The target is a YceI family protein from Maribacter, possibly a single domain of it: MRHFFVFFLLSLIPSVVPAQHPGIQSGEITFTFVKKDVSGTVSDFTSTSVIDWDNMENSVIAGQVASETIKTGNFIRDFALRRSAYFDVDNYPVISFTSTKIQLNGERMSVEGNLTLKGISKPLTIVFKNDSDTLIGTATLFTSDFDITILKKSREANEVIITFTLQLD

The starting design is a 64-residue minibinder: NEEKTDEEVIEEFERKLIYYLDKDDNEKIIKVLEKAIEFAKAKGKNPKDIKKLEKFLKIYKKKQ

A model of the two together, with the target as the first chain:
């Protein structure tokens, strides 16, 4: 009786390599709430960027993170921030950005686009610099512009500085 | 409107937690957590959220 190696052949079939990333492999997003000097992260980054390596100004830079992943180093703060008064993550699970205009100026890349946070879309400009295969970007926003009021004193009291660390393919 | 919805009351608890965390006022954090748990139980709110709040309360009571 001949041995049948069907399961052995199945284990030898090579996996098909998935389609390549559209130009951004991964990203880390950190922030600092300036008035209180509170830092944190948001994660579960994914990107639908389309990079034109020959002409970067023709690219589309787009990405998202999961709002539920917010961490500030305090479990109670993180719990409260996920709730309806703040990020309301059950209703708005995604924070996303899509570029509308990219301009190169030497080693700096100015990326204008729309940030959608808590279902509200507002203009945001991210200024990147290239460090080898990494783009390091910064932006500033006011959380009260997105119906996330941490401090009621003023709009300016709700300033956040955001750092984007994007790994290029 | 002088009558608050459940959602408005919950949002007030959330804002008070942030406020007293900023003040580092552990006694007030404990009191807000106790009231939030009592409200959530009385209103039949999400049991997973109640469990988290009870964990936080236990942590802050140990600091006393």
């Amino acid at each position: 009786m001949r041995h049948f190696f069907v399961f052995f052949l199945l284990s030898l079939i090579p996996s098909v390599v998935p389609a390549q990333h559209p130009g951004i492999q991964s990203g880390e997003i950190t922030f600092t709430f300036v008035k209180k000097d509170v830092s944190g992260t948001v994660s579960d980054f994914t990107s639908t960027s389309v990079i034109d390596w020959d002409n970067m100004e023709n690219s589309v830079i787009a990405g998202q993170v999961a709002s539920e992943t917010i961490k500030t180093g305090n479990f109670i703060r993180d719990f409260a921030l996920r709730r309806s008064a703040y990020f309301d993550v059950d209703n708005y699970p995604v924070i996303s950005f899509t570029s509308t205009k990219i301009q190169l100026n030497g080693e700096r890349m100015s990326v204008e686009g729309n940030l959608t946070l808590k279902g509200i879309s507002k203009p945001l400009t991210i200024v990147f610099k290239n460090d080898s295969d990494t783009l390091i970007g910064t932006a500033t926003l006011f959380t009260s512009d997105f119906d996330i009021t941490i401090l009621k004193k003023s709009r300016e009291a709700n300033e956040v500085i955001i750092t984007f660390t994007l790994q290029l393919d | 409107n002088e009558e608050k919805t459940d959602e408005e009351v919950i949002e007030e608890f959330e804002r008070k937690l942030i406020y007293y965390l900023d003040k580092d006022d552990n006694e007030k954090i404990i009191k807000v957590l106790e009231k939030a748990i009592e409200f959530a139980k009385a209103k039949g709110k999400n049991p997973k959220d109640i469990k988290k709040l009870e964990k936080f309360l236990k942590i802050y009571k140990k600091k006393q």

The binder rests its first and third helices against the target. On the first, Glu11, Glu14 and Arg15 meet the target loop from Arg83 to Tyr86, while Leu17, Ile18 and Leu21 lie along the adjoining target helix. The third covers that helix's hydrophobic Phe75, Ile76 and Phe79. Throughout, Lys36 and all residues numbered above 64 are the target's, and the rest are the binder's. However plausible they look, all structures and binding effects here are computed rather than measured.

## Candidate 1: position 11

Aspartate goes in place of Glu11, which hydrogen-bonds to target Ser84 and packs against it and Ala85. The candidate ranks lower. Asp11 keeps only the Ala85 contact, suggesting that the shorter side chain reaches Ser84 less well.

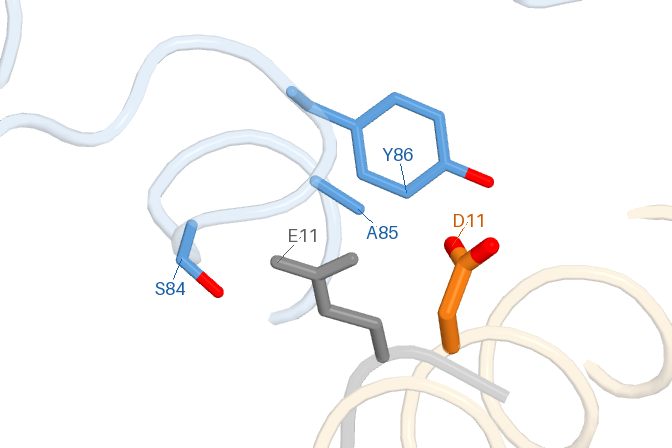
Aspartate (orange) in place of Glu11 (gray), with target Ser84, Ala85 and Tyr86 (blue). Dashes in these pictures mark polar contacts in a single prediction; only those that persist from model to model count as bonds in the text.

## Candidate 2: positions 11, 15, 49 and 56

Glutamine stands in place of Glu11 and leucine in place of Arg15, both at the target loop. Tryptophan replaces Asp49, a salt-bridge partner of Arg83, and valine replaces Phe56, which covers Phe75, Ile76 and Phe79. The calculation strongly disfavors the set. No reliable binding pose emerges, and no single mutation can be blamed.

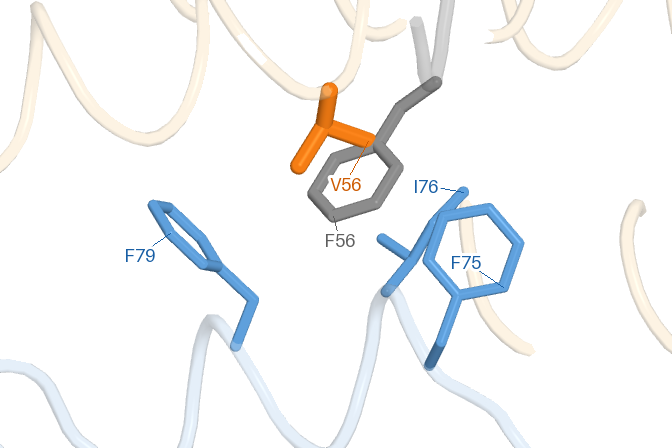
Valine in place of Phe56, beside target Phe75, Ile76 and Phe79.

## Candidate 3: positions 15, 21, 52 and 60

Histidine goes in place of Arg15 at the loop, and arginine in place of Lys52 on target Phe79. Tyrosine replaces Leu21 and glutamate replaces Tyr60, both on Ile76. This candidate comes out far behind in the prediction. Its placement is uncertain, though added bulk and charge may suit the nonpolar Ile76 poorly.

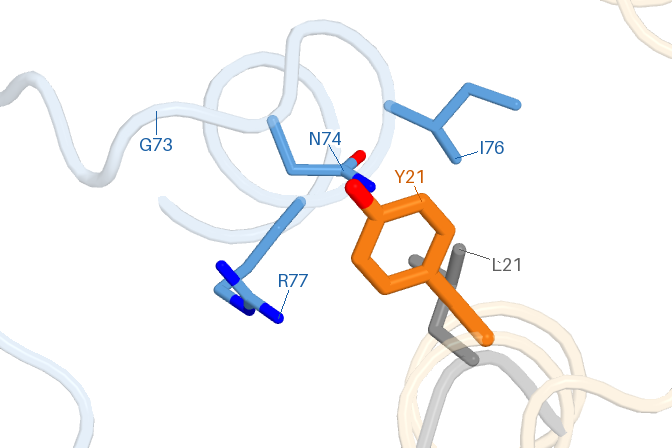
Tyrosine in place of Leu21, overlaid on the earlier pose near target Asn74, Ile76 and Arg77.

## Candidate 4: positions 11, 15, 18 and 56

At the loop, leucine stands in place of Glu11 and methionine in place of Arg15. Methionine also replaces Ile18, which sits among target Arg77, Ala80, Leu81 and Tyr86, and tyrosine replaces Phe56 on the hydrophobic patch. The modelled interface deteriorates. Tyr56 keeps its partners, Met18 trades Leu81 for Ile150, and Leu17 leaves Ile76. Lost hydrogen bonds to Ser84 and the Thr149 backbone may contribute.

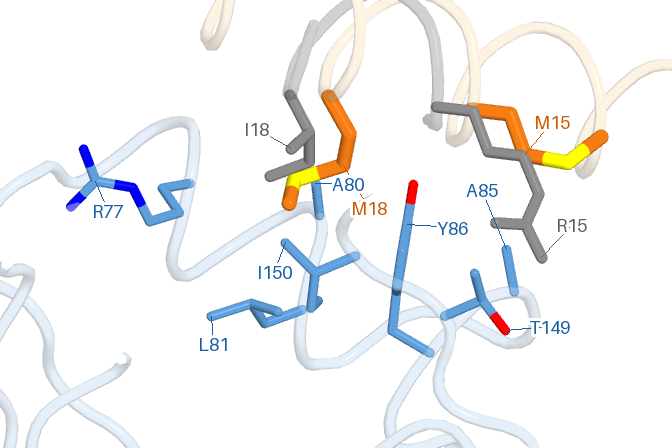
Methionines in place of Ile18 and Arg15, near target Ala80, Leu81, Tyr86 and Ile150.

## Candidate 5: position 11

Phenylalanine in place of Glu11 puts a ring where the acid meets target Ser84 and Ala85. The result ranks lower. Phe11 touches only Ala85, and its inability to hydrogen-bond to Ser84 may be part of the cost.

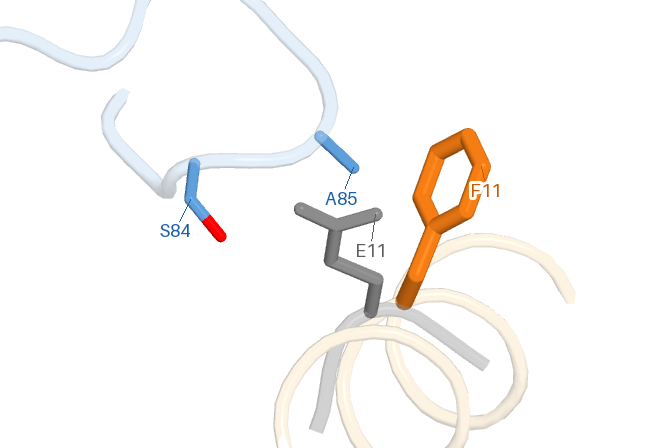
Phenylalanine in place of Glu11, beside target Ser84 and Ala85.

## Candidate 6: positions 14, 17, 49 and 53

Both salt-bridge partners of target Arg83 change, with glycine in place of Glu14 and glutamate in place of Asp49. Tyrosine replaces Leu17 on Ile76, and alanine replaces Leu53 on Phe79. The candidate ranks far lower and has no dependable pose. Glycine removes a side chain and tends to loosen helices, but its share is unknown.

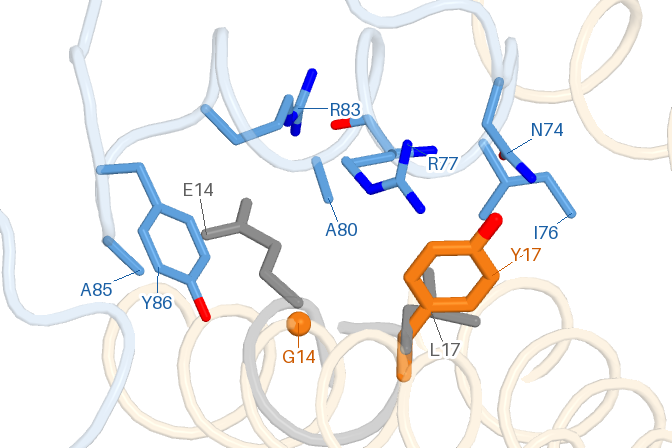
Glycine in place of Glu14 and tyrosine in place of Leu17, overlaid on the earlier pose near target Ile76 and Arg83.

## Candidate 7: positions 11, 15, 49 and 56

Three loop contacts change, with asparagine in place of Glu11, glutamate in place of Arg15 and serine in place of Asp49. Methionine replaces Phe56 on the hydrophobic patch. The combination is heavily disfavored by the calculation, which yields no trustworthy contacts to explain why.

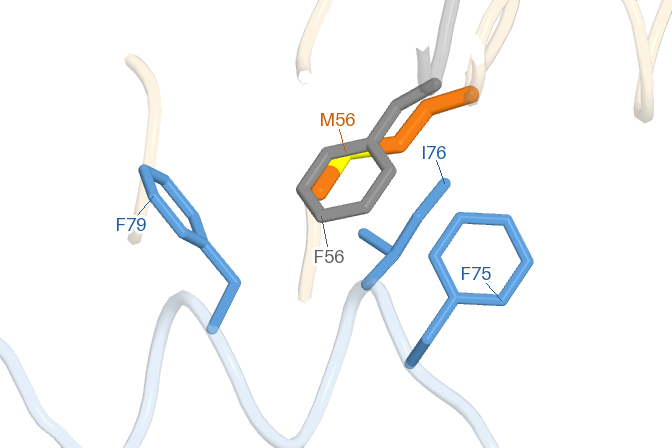
Methionine in place of Phe56, beside target Phe75, Ile76 and Phe79.

## Candidate 8: positions 11, 14, 15 and 49

This candidate has aspartate in place of Glu11, valine in place of Arg15, and glutamines in place of Glu14 and Asp49, all at the target loop. It falls far behind in the prediction and cannot be placed with confidence. Neutralizing both partners of Arg83 with nothing to compensate is one possible cause.

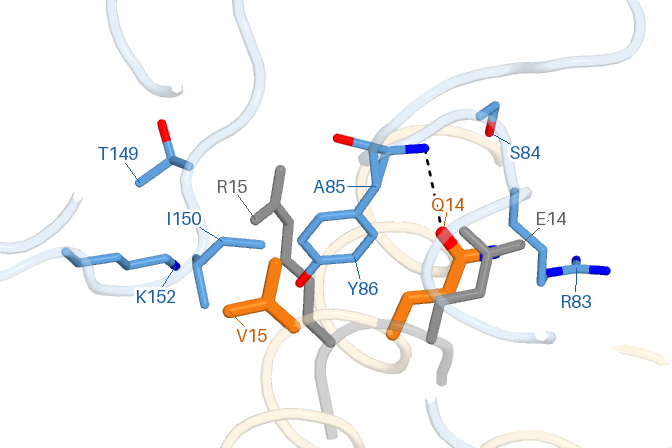
Glutamine in place of Glu14 and valine in place of Arg15, near target Arg83, Ala85 and Tyr86.

## Candidate 9: position 14

Alanine goes in place of Glu14, which packs against the target loop, pairs with Arg83 and hydrogen-bonds to the Ala85 backbone. This mutation alone ranks far lower, leaving no reliable pose. A methyl group is probably too small to replace those interactions.

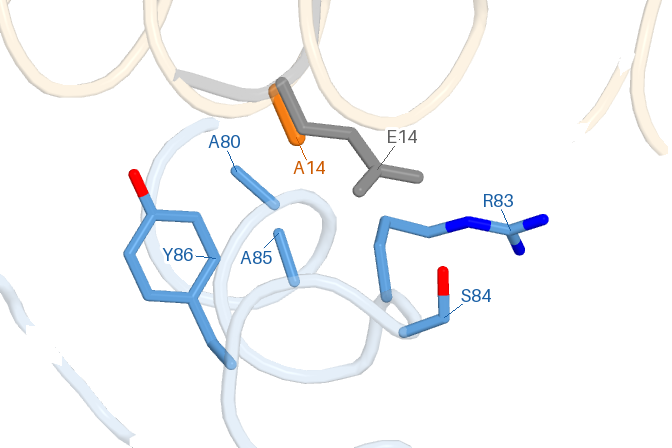
Alanine in place of Glu14, near target Ala80, Arg83 and Ala85.

## Candidate 10: positions 52, 53, 56 and 60

Threonine stands in place of Lys52 and alanine in place of Leu53, both on target Phe79. Tyrosine replaces Phe56 and proline replaces Tyr60, both touching Ile76. The modelled interface deteriorates. Thr52 and Tyr56 keep their partners, but Ala53 and Pro60 make no lasting contact. Thinner hydrophobic cover and proline's strain on a helix are plausible causes.

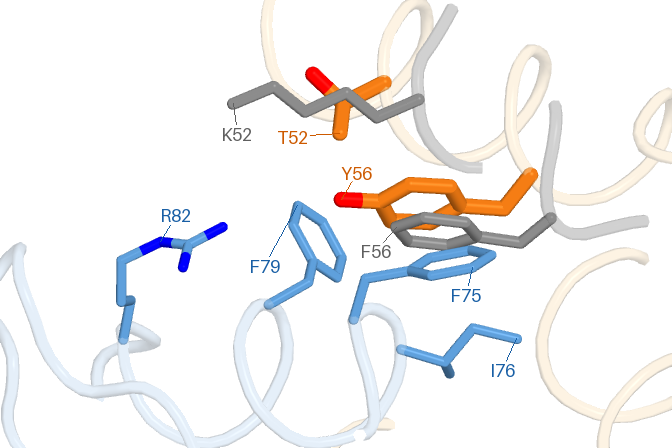
Tyrosine in place of Phe56 and threonine in place of Lys52, near target Phe75, Ile76 and Phe79.

## Candidate 11: position 7

Lysine in place of Glu7 reverses the charge of a first-helix residue with no stable target contact. The candidate comes out far ahead in the prediction and becomes the working design. Lys7 only grazes Ser84, so contacts do not explain the gain. It may ease repulsion within an acidic stretch of the binder.

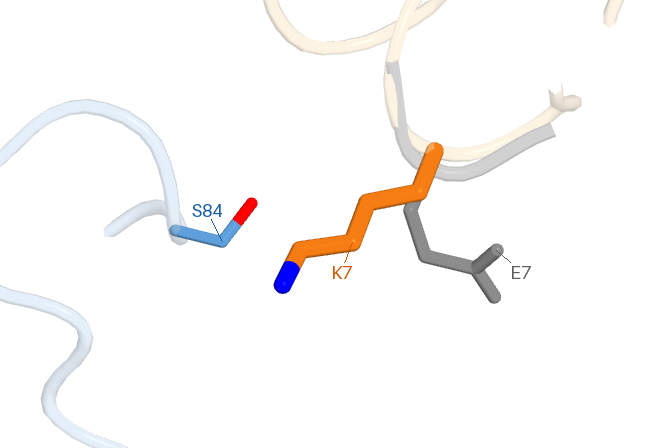
Lysine in place of Glu7, near target Ser84.

## Candidate 12: position 29

On the second helix, leucine goes in place of Ile29, which brushes target Ile76. The calculation favors the mutation, and it joins Lys7 in the working design. Leu29 touches just as lightly, but elsewhere Arg15 gains contact with Ala85, Leu21 meets Asn74, and Asp22 forms a salt bridge with Arg77. The helices may be settling differently against the target.

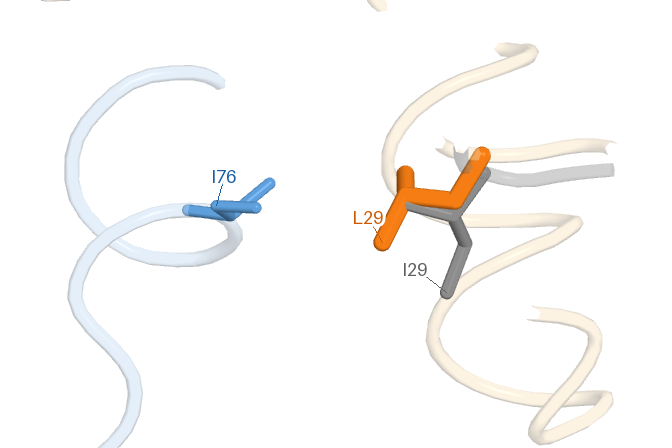
Leucine in place of Ile29, near target Ile76.

## Candidate 13: position 11

Aspartate in place of Glu11 returns in the updated working design, where the glutamate still meets target Ser84 and Ala85. It ranks lower. Asp11 hydrogen-bonds to Ser84 and the Ala85 backbone, but no longer packs against Ser84, and Leu17 loses Ile76. Hydrogen bonds alone apparently do not make up for the packing.

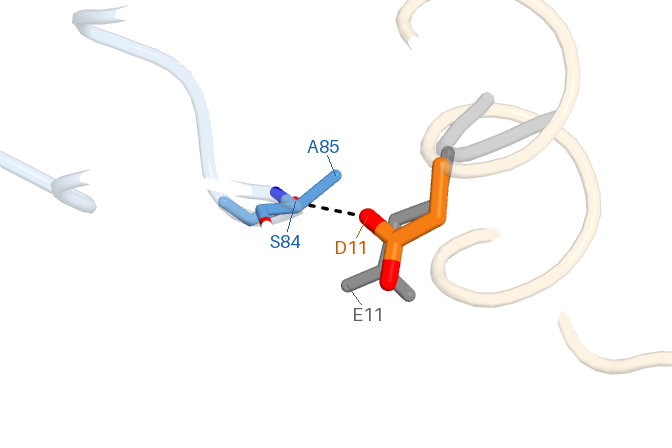
Aspartate in place of Glu11, beside target Ser84 and Ala85.

## Candidate 14: positions 14, 15, 18 and 56

At the loop, aspartate stands in place of Glu14 and valine in place of Arg15. Proline replaces Ile18, on target Ala80, Leu81 and Tyr86, and asparagine replaces Phe56 on the hydrophobic patch. The modelled interface deteriorates sharply. Asp14 keeps the Arg83 salt bridge but loses Ala85, Pro18 loses Leu81, and Asn56 loses both phenylalanines. Proline probably also distorts the first helix.

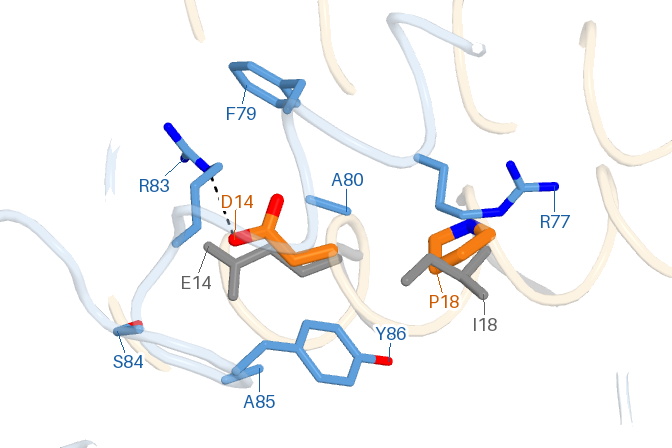
Aspartate in place of Glu14 and proline in place of Ile18, near target Ala80, Arg83 and Tyr86.

## Candidate 15: positions 11, 14, 21 and 49

Methionine goes in place of Glu14 and histidine in place of Asp49, the acids paired with target Arg83. Aspartate replaces Glu11 at Ser84, and valine replaces Leu21 on Asn74, Ile76 and Arg77. The candidate ranks higher, and all four mutations enter the working design.

Met14 lies against Phe79, Ala80 and Arg83, and His49 against Phe79 and Arg83. Asp11 hydrogen-bonds to Ser84, and Val21 keeps the leucine's partners. Packing seems able to substitute for the salt bridges, which would fit the result with the much smaller Ala14. Still, no mutation can be credited individually, and Asp11 alone ranks lower in both earlier settings.

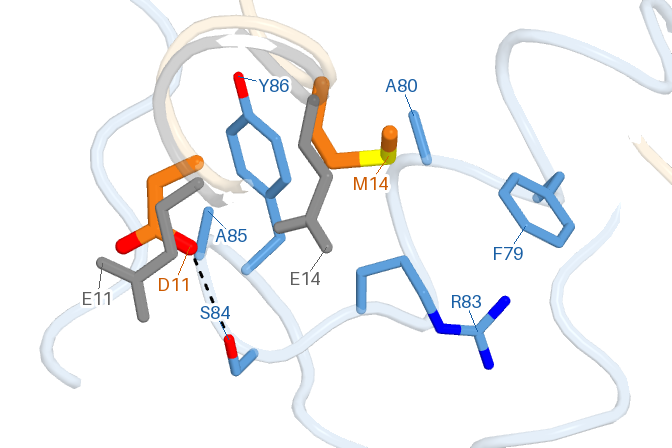
Methionine in place of Glu14 and aspartate in place of Glu11, near target Phe79, Ala80, Arg83 and Ser84.

## Candidate 16: positions 18, 21, 22 and 56

Along the target helix, arginine stands in place of Ile18, isoleucine in place of Val21 and leucine in place of Phe56. Leucine also replaces Asp22, which forms salt bridges with target Lys36 and Arg77. The set is strongly disfavored by the calculation, and its pose is unresolved. Burying a charge at position 18 and removing the acid at 22 could both contribute.

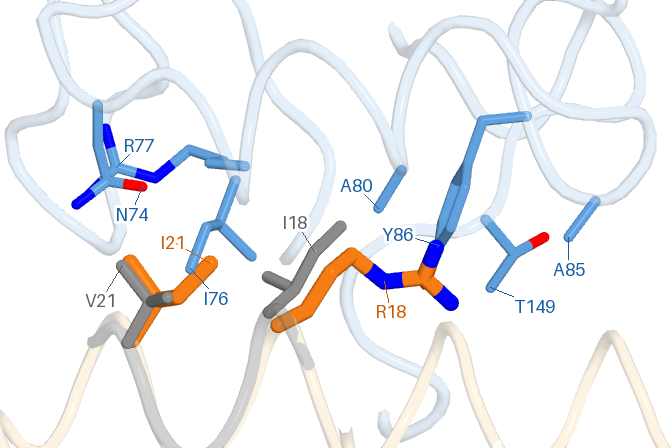
Arginine in place of Ile18 and isoleucine in place of Val21, overlaid on the earlier pose near target Ile76, Arg77 and Tyr86.

## Candidate 17: position 15

Glycine goes in place of Arg15, which rests on target Tyr86 near the likewise positive Lys152. The ranking is essentially unchanged, and the working design keeps arginine. Gly15 scarcely reaches Tyr86, so lost packing and relieved repulsion may cancel.

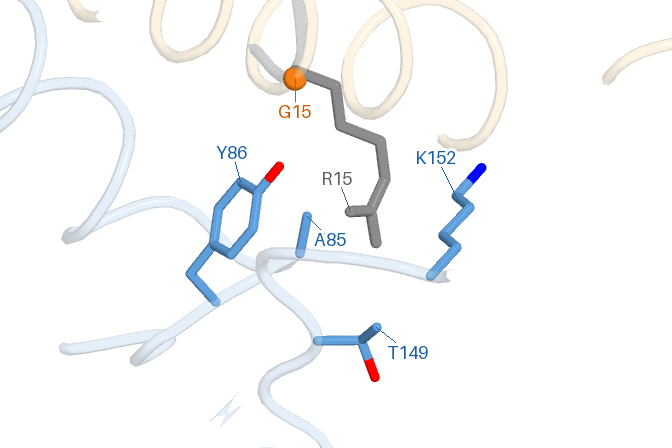
Glycine in place of Arg15, near target Tyr86 and Lys152.

## Candidate 18: position 53

Asparagine in place of Leu53 changes a contact with target Phe79. It comes out behind in the prediction. Asn53 still touches the ring, and His49 gains a hydrogen bond to Arg83, but a polar amide probably suits this surface less well than leucine.

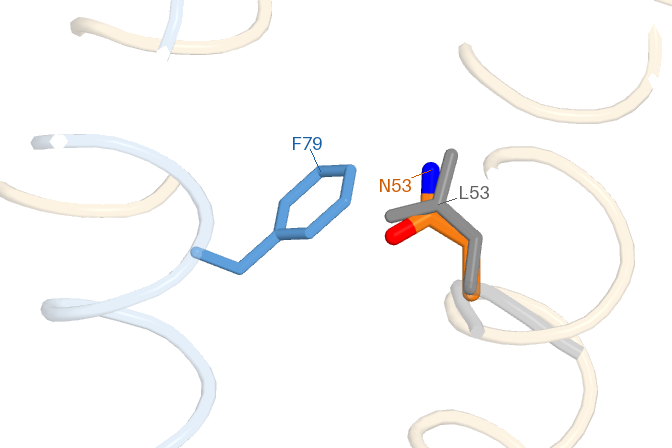
Asparagine in place of Leu53, beside target Phe79.

## Candidate 19: position 59

Valine goes in place of Ile59, which leans on target Phe75. The two designs rank about level, and isoleucine stays. Val59 only skims the ring, suggesting that this contact contributes little.

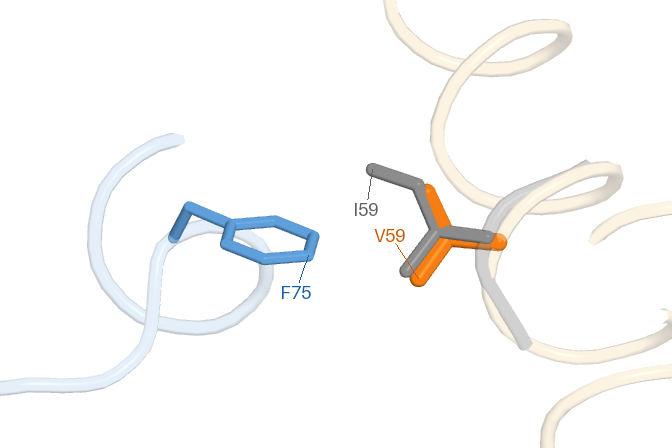
Valine in place of Ile59, beside target Phe75.

## The resulting design and what the target wants

The best design overall is candidate 15: NEEKTDKEVIDEFMRKLIYYVDKDDNEKLIKVLEKAIEFAKAKGKNPKHIKKLEKFLKIYKKKQ

It carries Lys7, Asp11, Met14, Val21, Leu29 and His49, ranks far higher than the starting design, and has a confidently predicted interface.

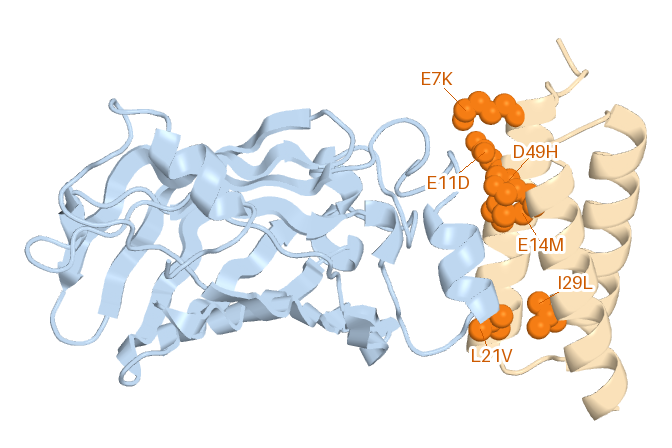
The whole final complex, with the target pale blue, the binder pale orange and side chains that differ from the start as orange spheres.

The predictions favor hydrophobic cover over target Phe75, Ile76 and Phe79, supplied by binder Leu17, Val21, Leu53, Phe56 and Tyr60, with Ile18 seated among Ala80, Leu81 and Tyr86. Beside target Arg83, they favor a long side chain at position 14, either glutamate with its salt bridge or methionine as it appears alongside His49. At the polar edges, the favored design has an acid at 11 for Ser84, with glutamate ahead of aspartate in direct comparisons, and another at 22 for target Lys36 and Arg77. Lys7 and Leu29 each raise the ranking despite little direct contact, while positions 15 and 59 each tolerate a smaller residue.

The predictions argue against alanine at 14, phenylalanine at 11 and a polar amide at 53. Less certainly, because the evidence comes from combined mutations, they also disfavor proline in the contacting helices, charge at 18 and loss of the aromatic ring at 56.